An antibody Fv against a PqqD family peptide modification chaperone, followed one design at a time

The target is a PqqD family peptide modification chaperone from Actinomycetes, and the sequence shown may be one domain of it.

Target sequence: MRLRDGVHAILTDTAGALLDERSGRWTHLSGTAAVALRLLLSTEERRQAIEEFAGRFAVPREQAEQDLLAVERGLTDRGLLAAPRRRGRRWWR

Starting antibody, heavy and light variable domains: VH: EVQLVESGGVVVQPGGSLRLSCAASGFTISNNYMSWVRQAPGKGLEWVSLIYEPGGEIYYADSVKGRFTISRDNSKNSLYLQMSSLRAEDTALYYCASDGPDPYISDFGIFAVWGKGTTVTVSS VL: DIQMTQSPSSLSASVGDRVTITCQASQVIKIALNWYQQKPGKAPKLLIYDASTLQTGVPSRFSGSGSGTDFTFTISSLQPEDIATYYCQQGLSEKSTFGPGTKVDIK

Residues are numbered sequentially along each chain as shown. The structures and binding effects described here are all computed estimates, not measurements, and only experiments could confirm them.

The first design carried two mutations, isoleucine 105 to leucine in the third heavy-chain loop (CDR-H3) and isoleucine 31 to asparagine in the first light-chain loop (CDR-L1). In this binder, the pair was predicted to boost binding, and it became the best design so far. Heavy Ile105 had packed on target Leu29, Gly74, Leu75 and Arg78; Leu105 kept all four and added Thr27. Light Ile31 had touched target Arg22 and Ser23, while Asn31 kept only Ser23. Leucine is as greasy as isoleucine but branched differently, which may have let it reach Thr27. The two changes came together, so neither can be credited alone.

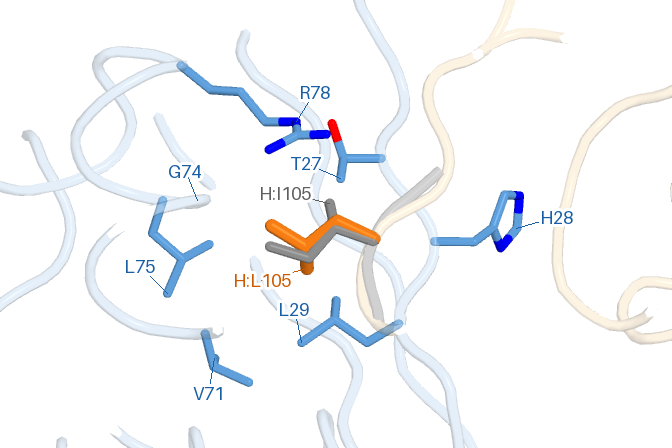
Heavy isoleucine 105 to leucine, old side chain in gray and new one in orange, beside target residues in blue that include Leu29, Gly74, Leu75 and Arg78. The close-ups each come from a single predicted structure, whose polar contacts are dashed; some don't hold up in repeat predictions, and the text doesn't count them.

The next design changed heavy tyrosine 52 to isoleucine, in CDR-H2, and light leucine 92 to glutamine, in CDR-L3. As a variant of the best design so far, it was predicted to be a weaker binder of the target, and it was set aside. Tyr52 had packed on target His28 and Leu92 on target Gly24; neither replacement held a steady contact. Losing both edge contacts plausibly explains the drop, though not which loss mattered more.

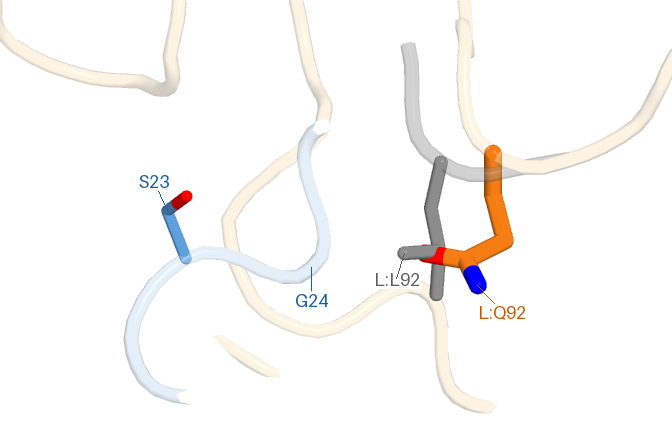
Light leucine 92 to glutamine, near target Ser23 and Gly24.

Light leucine 92 to glutamine came up again, this time with heavy asparagine 31 to aspartate in CDR-H1. Once both were in the sequence, predicted affinity was much lower, and the best design so far stayed in place. Asn31 had packed on target Ser30 and Leu92 on Gly24. The model could not place this variant reliably, so its new contacts cannot be read. Aspartate adds a negative charge where a neutral side chain had sat, which may have contributed.

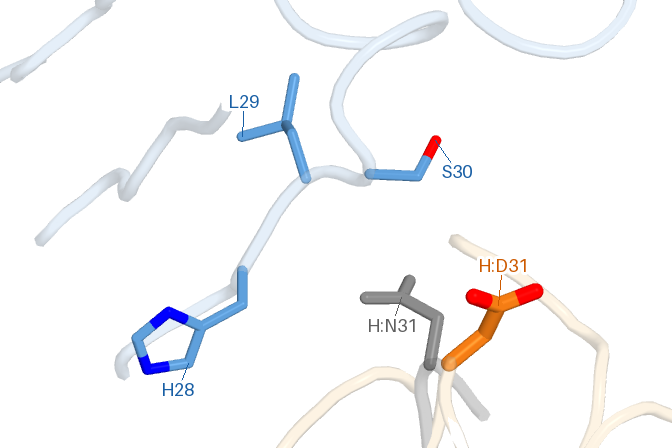
Heavy asparagine 31 to aspartate, laid onto the earlier design's pose, near target His28, Leu29 and Ser30.

Two CDR-H3 mutations followed: heavy tyrosine 104 to phenylalanine and glycine 109 to arginine. The predicted binding verdict for the pair in the binder was much worse, and it was not kept. Tyr104 had been a busy residue. Its backbone bonded to the backbone of target Ser30, and its side chain packed on Ala33, Asp67, Ala70 and Val71 and hydrogen-bonded to Asp67. Gly109 had only grazed target Arg25. No trustworthy pose emerged, but an arginine facing Arg25 would bring like charges together, a possible cause.

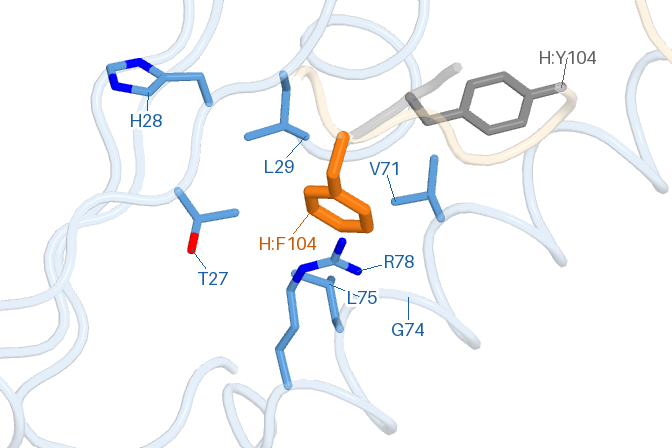
Heavy tyrosine 104 to phenylalanine, with target residues including Leu29, Val71, Leu75 and Arg78.

Tyrosine 104 to phenylalanine was then paired with light aspartate 50 to alanine, in CDR-L2. Predicted affinity following these mutations turned out far lower, so the design was dropped. Asp50 had packed on target Arg25 and formed a salt bridge with it. The variant's pose was too uncertain to show what replaced those contacts. Alanine carries no charge to pair with arginine, a likely part of the loss, although the change at 104 cannot be separated from it.

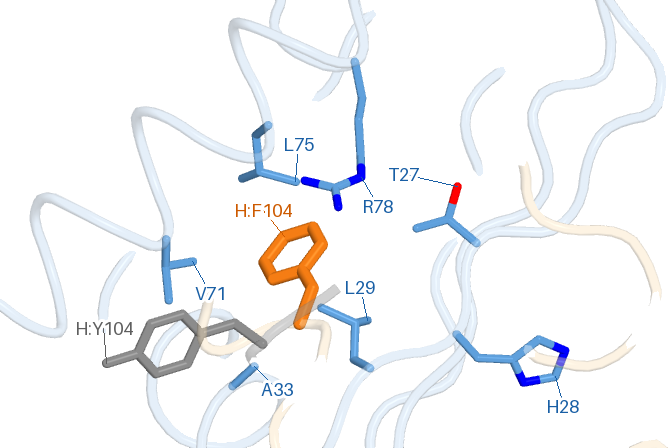
Heavy tyrosine 104 to phenylalanine, with target residues including Ala33, Val71, Leu75 and Arg78.

A triple design combined heavy tyrosine 104 to phenylalanine, heavy leucine 105 to phenylalanine and light lysine 30 to glutamate. Its affinity probably sank below that of the best design so far, which was retained. Here the model did give readable contacts. Phe104 kept the backbone bond to target Ser30 and the packing, adding Thr32, but lost the hydrogen bond to Asp67. Phe105 kept its neighbors and added Val71, while light Glu30 only grazed Ser23, where Lys30 had packed. Heavy Pro103 gained a backbone hydrogen bond to Ser30, but heavy Asp102 lost its salt bridge with target Arg78. Phenylalanine lacks tyrosine's hydroxyl, which fits the missing bond to Asp67. More packing did not, in this prediction, make up for lost polar contacts.

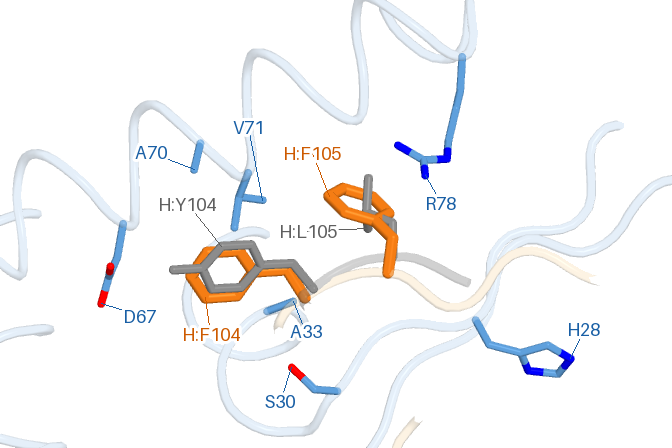
Heavy tyrosine 104 and leucine 105, both to phenylalanine, near target Ser30, Ala33, Asp67, Val71 and Arg78.

In the next design, heavy serine 106 became alanine and heavy glycine 109 became leucine. In this binder, the two mutations were predicted to reduce binding sharply, and neither was carried forward. Ser106 had contributed a backbone-to-backbone hydrogen bond with target His28, which alanine could in principle also make. Gly109 had only brushed Arg25. With no dependable pose, the contacts do not explain the fall; the bulk of leucine where glycine had been is one possibility.

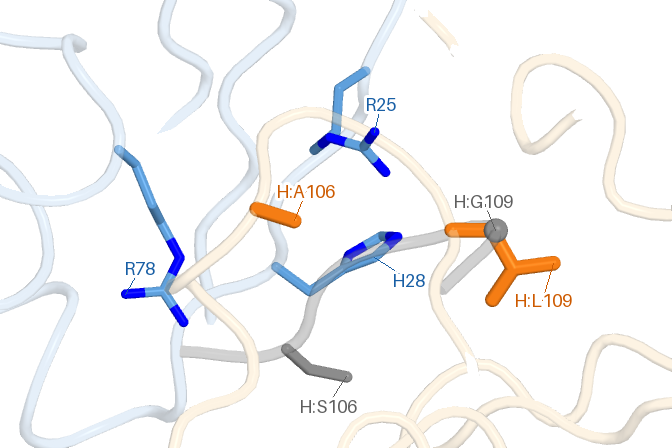
Heavy serine 106 to alanine and glycine 109 to leucine, laid onto the earlier design's pose, near target Arg25, His28 and Arg78.

Heavy leucine 105 to asparagine and heavy isoleucine 110 to histidine were tried together. As a variant of the best design so far, this was predicted to be a much weaker binder, and it was rejected. Leu105 had packed on target Thr27, Leu29, Gly74, Leu75 and Arg78, and Ile110 on Arg25. The model could not settle the new side chains. Polar asparagine is a poor match for a spot lined by two leucines, which probably hurt.

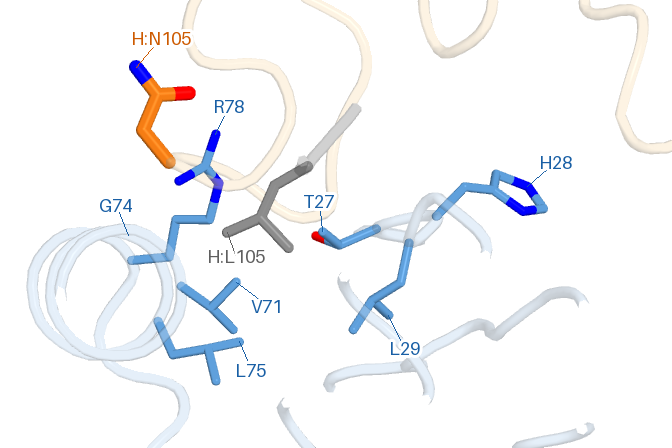
Heavy leucine 105 to asparagine, laid onto the earlier design's pose, near target Leu29, Val71, Gly74 and Leu75.

Three CDR-H3 mutations came next: heavy proline 103 to leucine, serine 106 to valine and phenylalanine 108 to methionine. Once they were in the sequence, predicted affinity was lower, and the best design so far was unchanged. Val106 kept the backbone bond to target His28. Met108 kept its backbone bond to Trp26 but lost the one to Arg25. Heavy Asp107 gained a salt bridge with Arg25, while heavy Asn31 lost its packing on Ser30 and Leu103 found no steady partner. With gains and losses mixed, the contacts do not single out a cause.

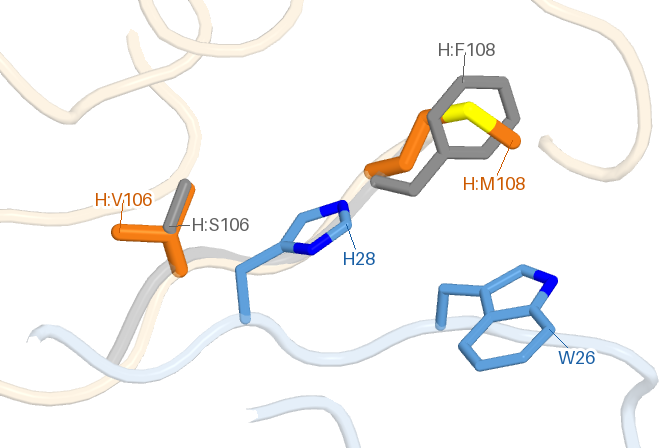
Heavy serine 106 to valine and phenylalanine 108 to methionine, near target Trp26 and His28.

Another triple joined heavy leucine 105 to serine, light asparagine 31 to glutamate and light aspartate 50 to serine. The predicted binding verdict in the binder was far worse, so all three were discarded. They replaced the broad packing of Leu105, the contact of light Asn31 with target Ser23, and the salt bridge between light Asp50 and target Arg25. The pose was unreliable. Serine is too small and polar to fill leucine's place, which may account for part of the loss.

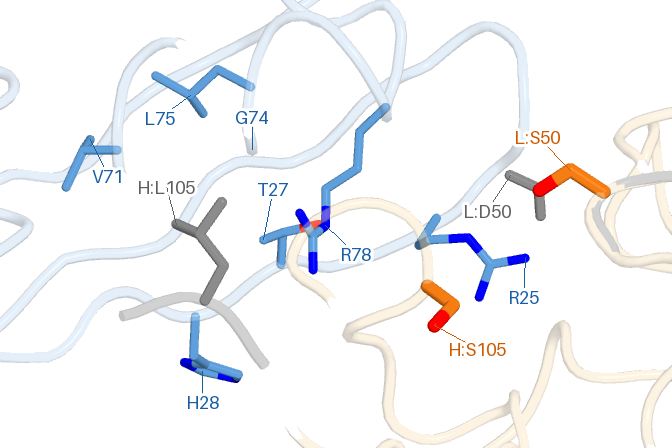
Heavy leucine 105 to serine and light aspartate 50 to serine, laid onto the earlier design's pose, near target Arg25, Thr27, Leu75 and Arg78.

Heavy tyrosine 104 to aspartate was combined with heavy leucine 105 to phenylalanine. Predicted affinity following the pair turned out far lower, and the design was not kept. Asp104 held the backbone bond to target Ser30 and added another hydrogen bond to that residue, but of Tyr104's packing only Ala33 remained. Phe105 gained Val71 and lost Thr27, and the whole binding pose shifted. Aspartate's negative charge is a poor fit beside target Asp67, which may have helped push the loop away.

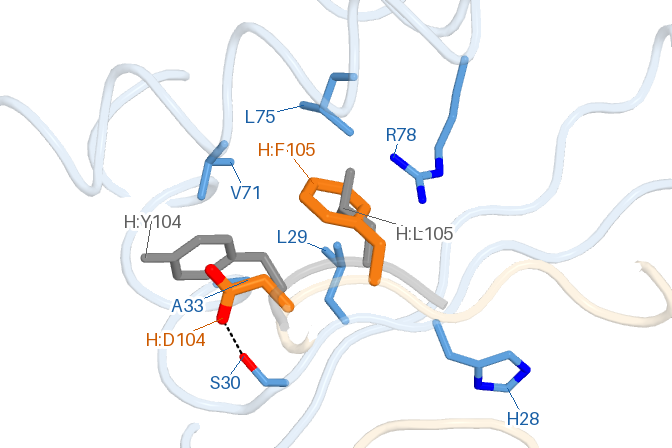
Heavy tyrosine 104 to aspartate and leucine 105 to phenylalanine, near target Ser30, Ala33, Val71 and Leu75.

The following design changed heavy tyrosine 52 to asparagine, aspartate 102 to asparagine and leucine 105 to valine. Its affinity probably sank far below that of the best design so far, which stood. Asn52 lost the packing on target His28. Asn102 swapped the salt bridge with Arg78 for a side-chain hydrogen bond to the backbone of Ala70 and packing on Gly74. Val105 lost Thr27 and Leu75. Heavy Asp99 and Asp107 formed new salt bridges, with Arg78 and Arg25, but Phe108 lost its backbone bonds to Arg25 and Trp26. Valine is shorter than leucine, consistent with its narrower reach.

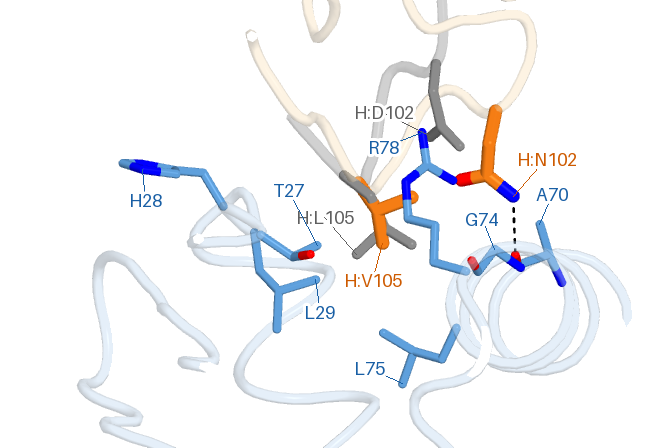
Heavy aspartate 102 to asparagine and leucine 105 to valine, near target Thr27, Ala70, Gly74, Leu75 and Arg78.

Heavy asparagine 31 to threonine was tested with heavy tyrosine 104 to lysine. In this binder, the combination was predicted to reduce binding greatly, and it went no further. The residues replaced were the ones that had packed on target Ser30 and on the Ala33, Asp67, Ala70 and Val71 pocket. No reliable pose was available for comparison. Lysine could be attracted to Asp67, but it lacks tyrosine's flat aromatic ring for packing, a plausible reason for the loss.

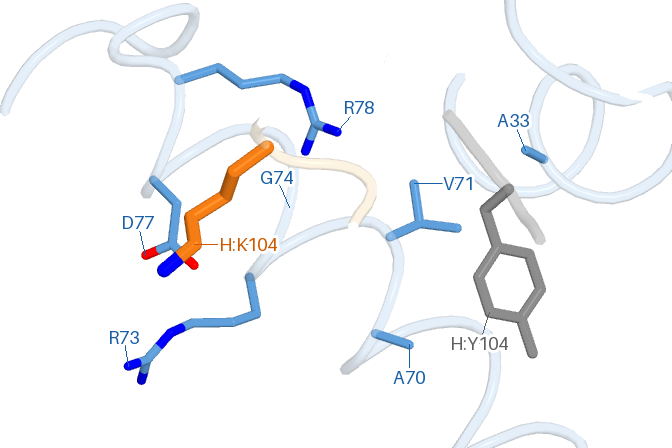
Heavy tyrosine 104 to lysine, laid onto the earlier design's pose, near target Ala33, Ala70, Val71 and Asp77.

Heavy tyrosine 33 to isoleucine in CDR-H1, glutamate 53 to glutamine in CDR-H2 and phenylalanine 108 to valine in CDR-H3 were made together. As a variant of the best design so far, this was predicted to be a stronger binder of the target, and it became the new best. Tyr33 had packed on and hydrogen-bonded to target His28; Ile33 only skimmed it. Gln53 lightly touched His28, where Glu53 had made no steady contact. Val108 gave up the backbone bond to Arg25, kept the one to Trp26 and newly packed on Trp26. That greasy contact may have helped, but the three mutations cannot be separated. The result also warns against counting bonds, since two were lost on the way to a better prediction.

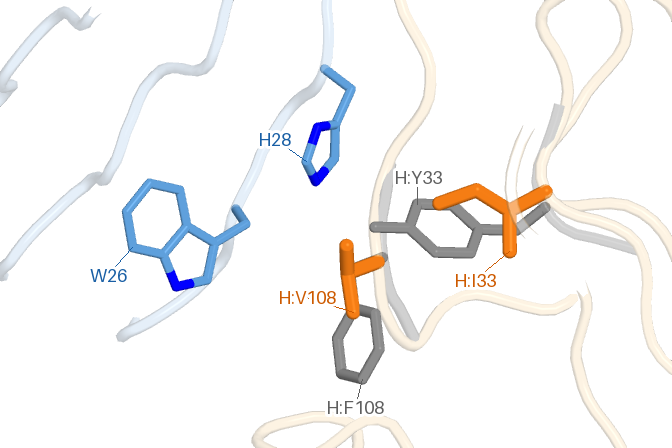
Heavy tyrosine 33 to isoleucine and phenylalanine 108 to valine, near target Trp26 and His28.

From this new best, heavy asparagine 31 was changed to glycine, isoleucine 33 to leucine and serine 106 to arginine. Once these were in the sequence, predicted affinity was much lower, and the best design so far was kept. Arg106 preserved the backbone bond to target His28 and added packing on it, and light Asn31 gained contact with Arg22. Gly31 and Leu33, however, had no steady contacts. Glycine has no side chain with which to cover Ser30, which may be part of the problem.

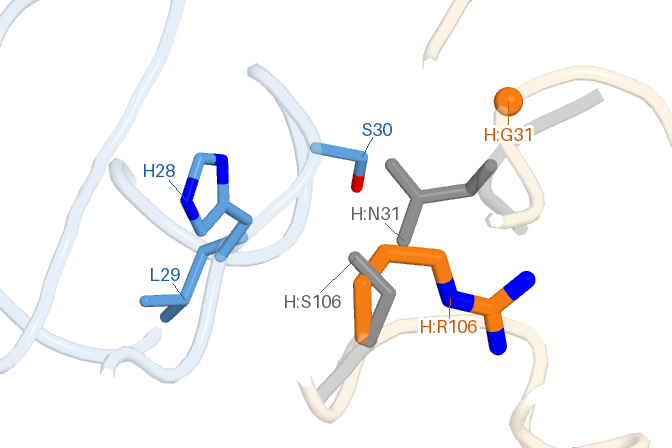
Heavy asparagine 31 to glycine and serine 106 to arginine, near target His28, Leu29 and Ser30.

Heavy tyrosine 104 to phenylalanine returned with heavy serine 106 to aspartate and light leucine 92 to glutamine. The predicted binding verdict in the binder was far worse, and the design was abandoned. At stake were Tyr104's packing and its bond to target Asp67, the backbone bond from Ser106 to His28, and Leu92's packing on Gly24. The model left their fate unclear. Phenylalanine's missing hydroxyl again offers a partial explanation.

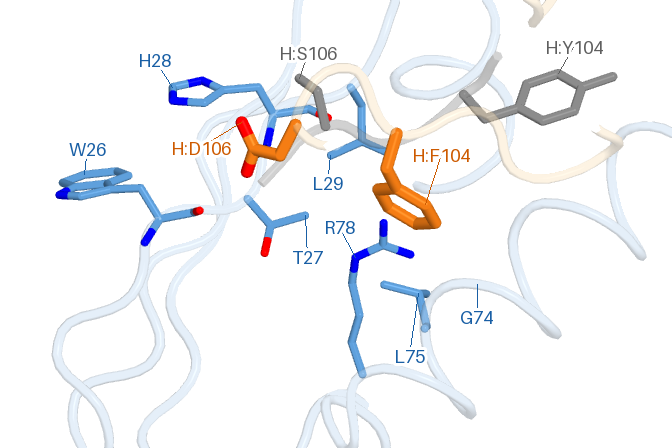
Heavy tyrosine 104 to phenylalanine and serine 106 to aspartate, near target Trp26, His28, Leu29 and Leu75.

Next, heavy tyrosine 104 became glycine, light aspartate 50 became arginine and light leucine 92 became valine. Predicted affinity following these mutations turned out far lower, so none was adopted. Tyr104 and Leu92 had the same contacts as before, and light Asp50 had been paired with target Arg25. The new arrangement could not be resolved. Arginine at light 50 would set positive against positive at Arg25, a likely contributor.

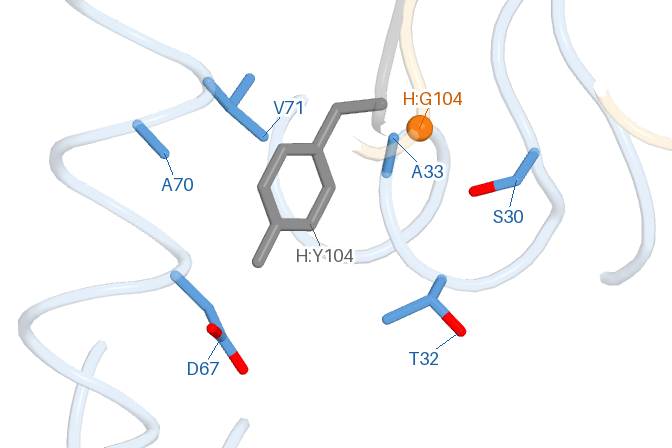
Heavy tyrosine 104 to glycine, near target Ser30, Ala33, Asp67, Ala70 and Val71.

Heavy leucine 105 to phenylalanine and light lysine 30 to glutamate were then made without any change at Tyr104. The variant's affinity probably sank far below that of the best design so far, which remained in place. Phe105 again added target Val71, light Glu30 still packed on Ser23, and heavy Pro103 gained a backbone bond to Ser30. But heavy Asp102 lost its salt bridge with Arg78, and Val108 lost both its backbone bond to Trp26 and its packing there. The larger phenylalanine may have displaced the rest of the loop, though light Glu30 cannot be excluded as a cause.

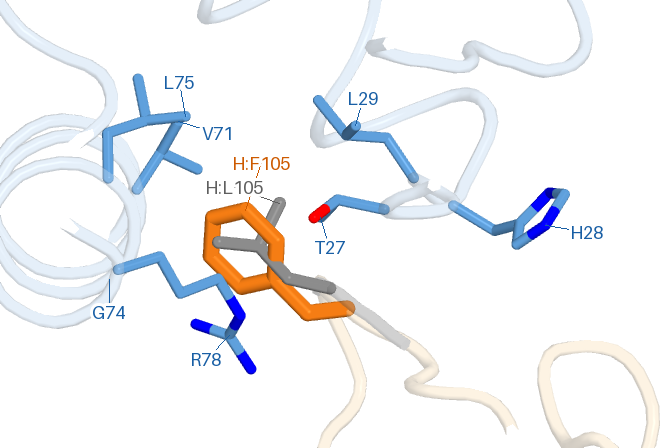
Heavy leucine 105 to phenylalanine, near target Leu29, Val71, Gly74, Leu75 and Arg78.

The overall best was therefore the design with heavy Ile33, Gln53, Leu105 and Val108 and light Asn31, predicted to bind far better than the starting antibody.

Final antibody, heavy and light variable domains: VH: EVQLVESGGVVVQPGGSLRLSCAASGFTISNNIMSWVRQAPGKGLEWVSLIYQPGGEIYYADSVKGRFTISRDNSKNSLYLQMSSLRAEDTALYYCASDGPDPYLSDVGIFAVWGKGTTVTVSS VL: DIQMTQSPSSLSASVGDRVTITCQASQVIKNALNWYQQKPGKAPKLLIYDASTLQTGVPSRFSGSGSGTDFTFTISSLQPEDIATYYCQQGLSEKSTFGPGTKVDIK

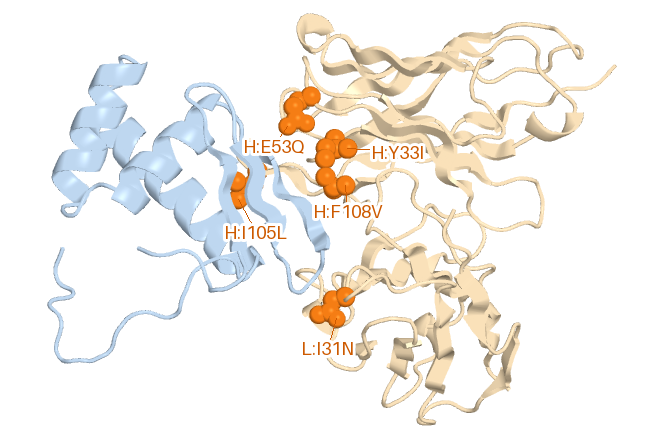
The whole final complex, target in pale blue and binder in pale orange, with the side chains that differ from the start as orange spheres.

Taken together, the predictions favor a binder that lays its heavy CDR3 along the target strand from Arg25 to Leu29 and against the helix from Asp67 to Arg78. At heavy 104 they favor tyrosine, whose ring packs around Ala33, Ala70 and Val71 while its side chain bonds to Asp67; phenylalanine, aspartate, lysine and glycine all appeared only in weaker designs. At heavy 105 they favor leucine, a medium-sized greasy side chain; polar asparagine and serine, shorter valine and bulkier phenylalanine all fared worse in combination.

The target's arginines call for negative charge. In the final model, heavy Asp102 pairs with Arg78, light Asp50 with Arg25, and heavy Asp107, which was never changed, with both. Neutral replacements at heavy 102 and light 50, and arginine at light 50, came only with losses. Heavy 106 works mainly through its backbone, yet no substitute there appeared in a better design. Small, greasy valine at heavy 108 suits Trp26, and the edge contacts of heavy Asn31 and Tyr52 and light Leu92 look worth keeping. Nearly every one of these lessons rests on mutations made in groups, so each is a lead to test singly, not a settled rule.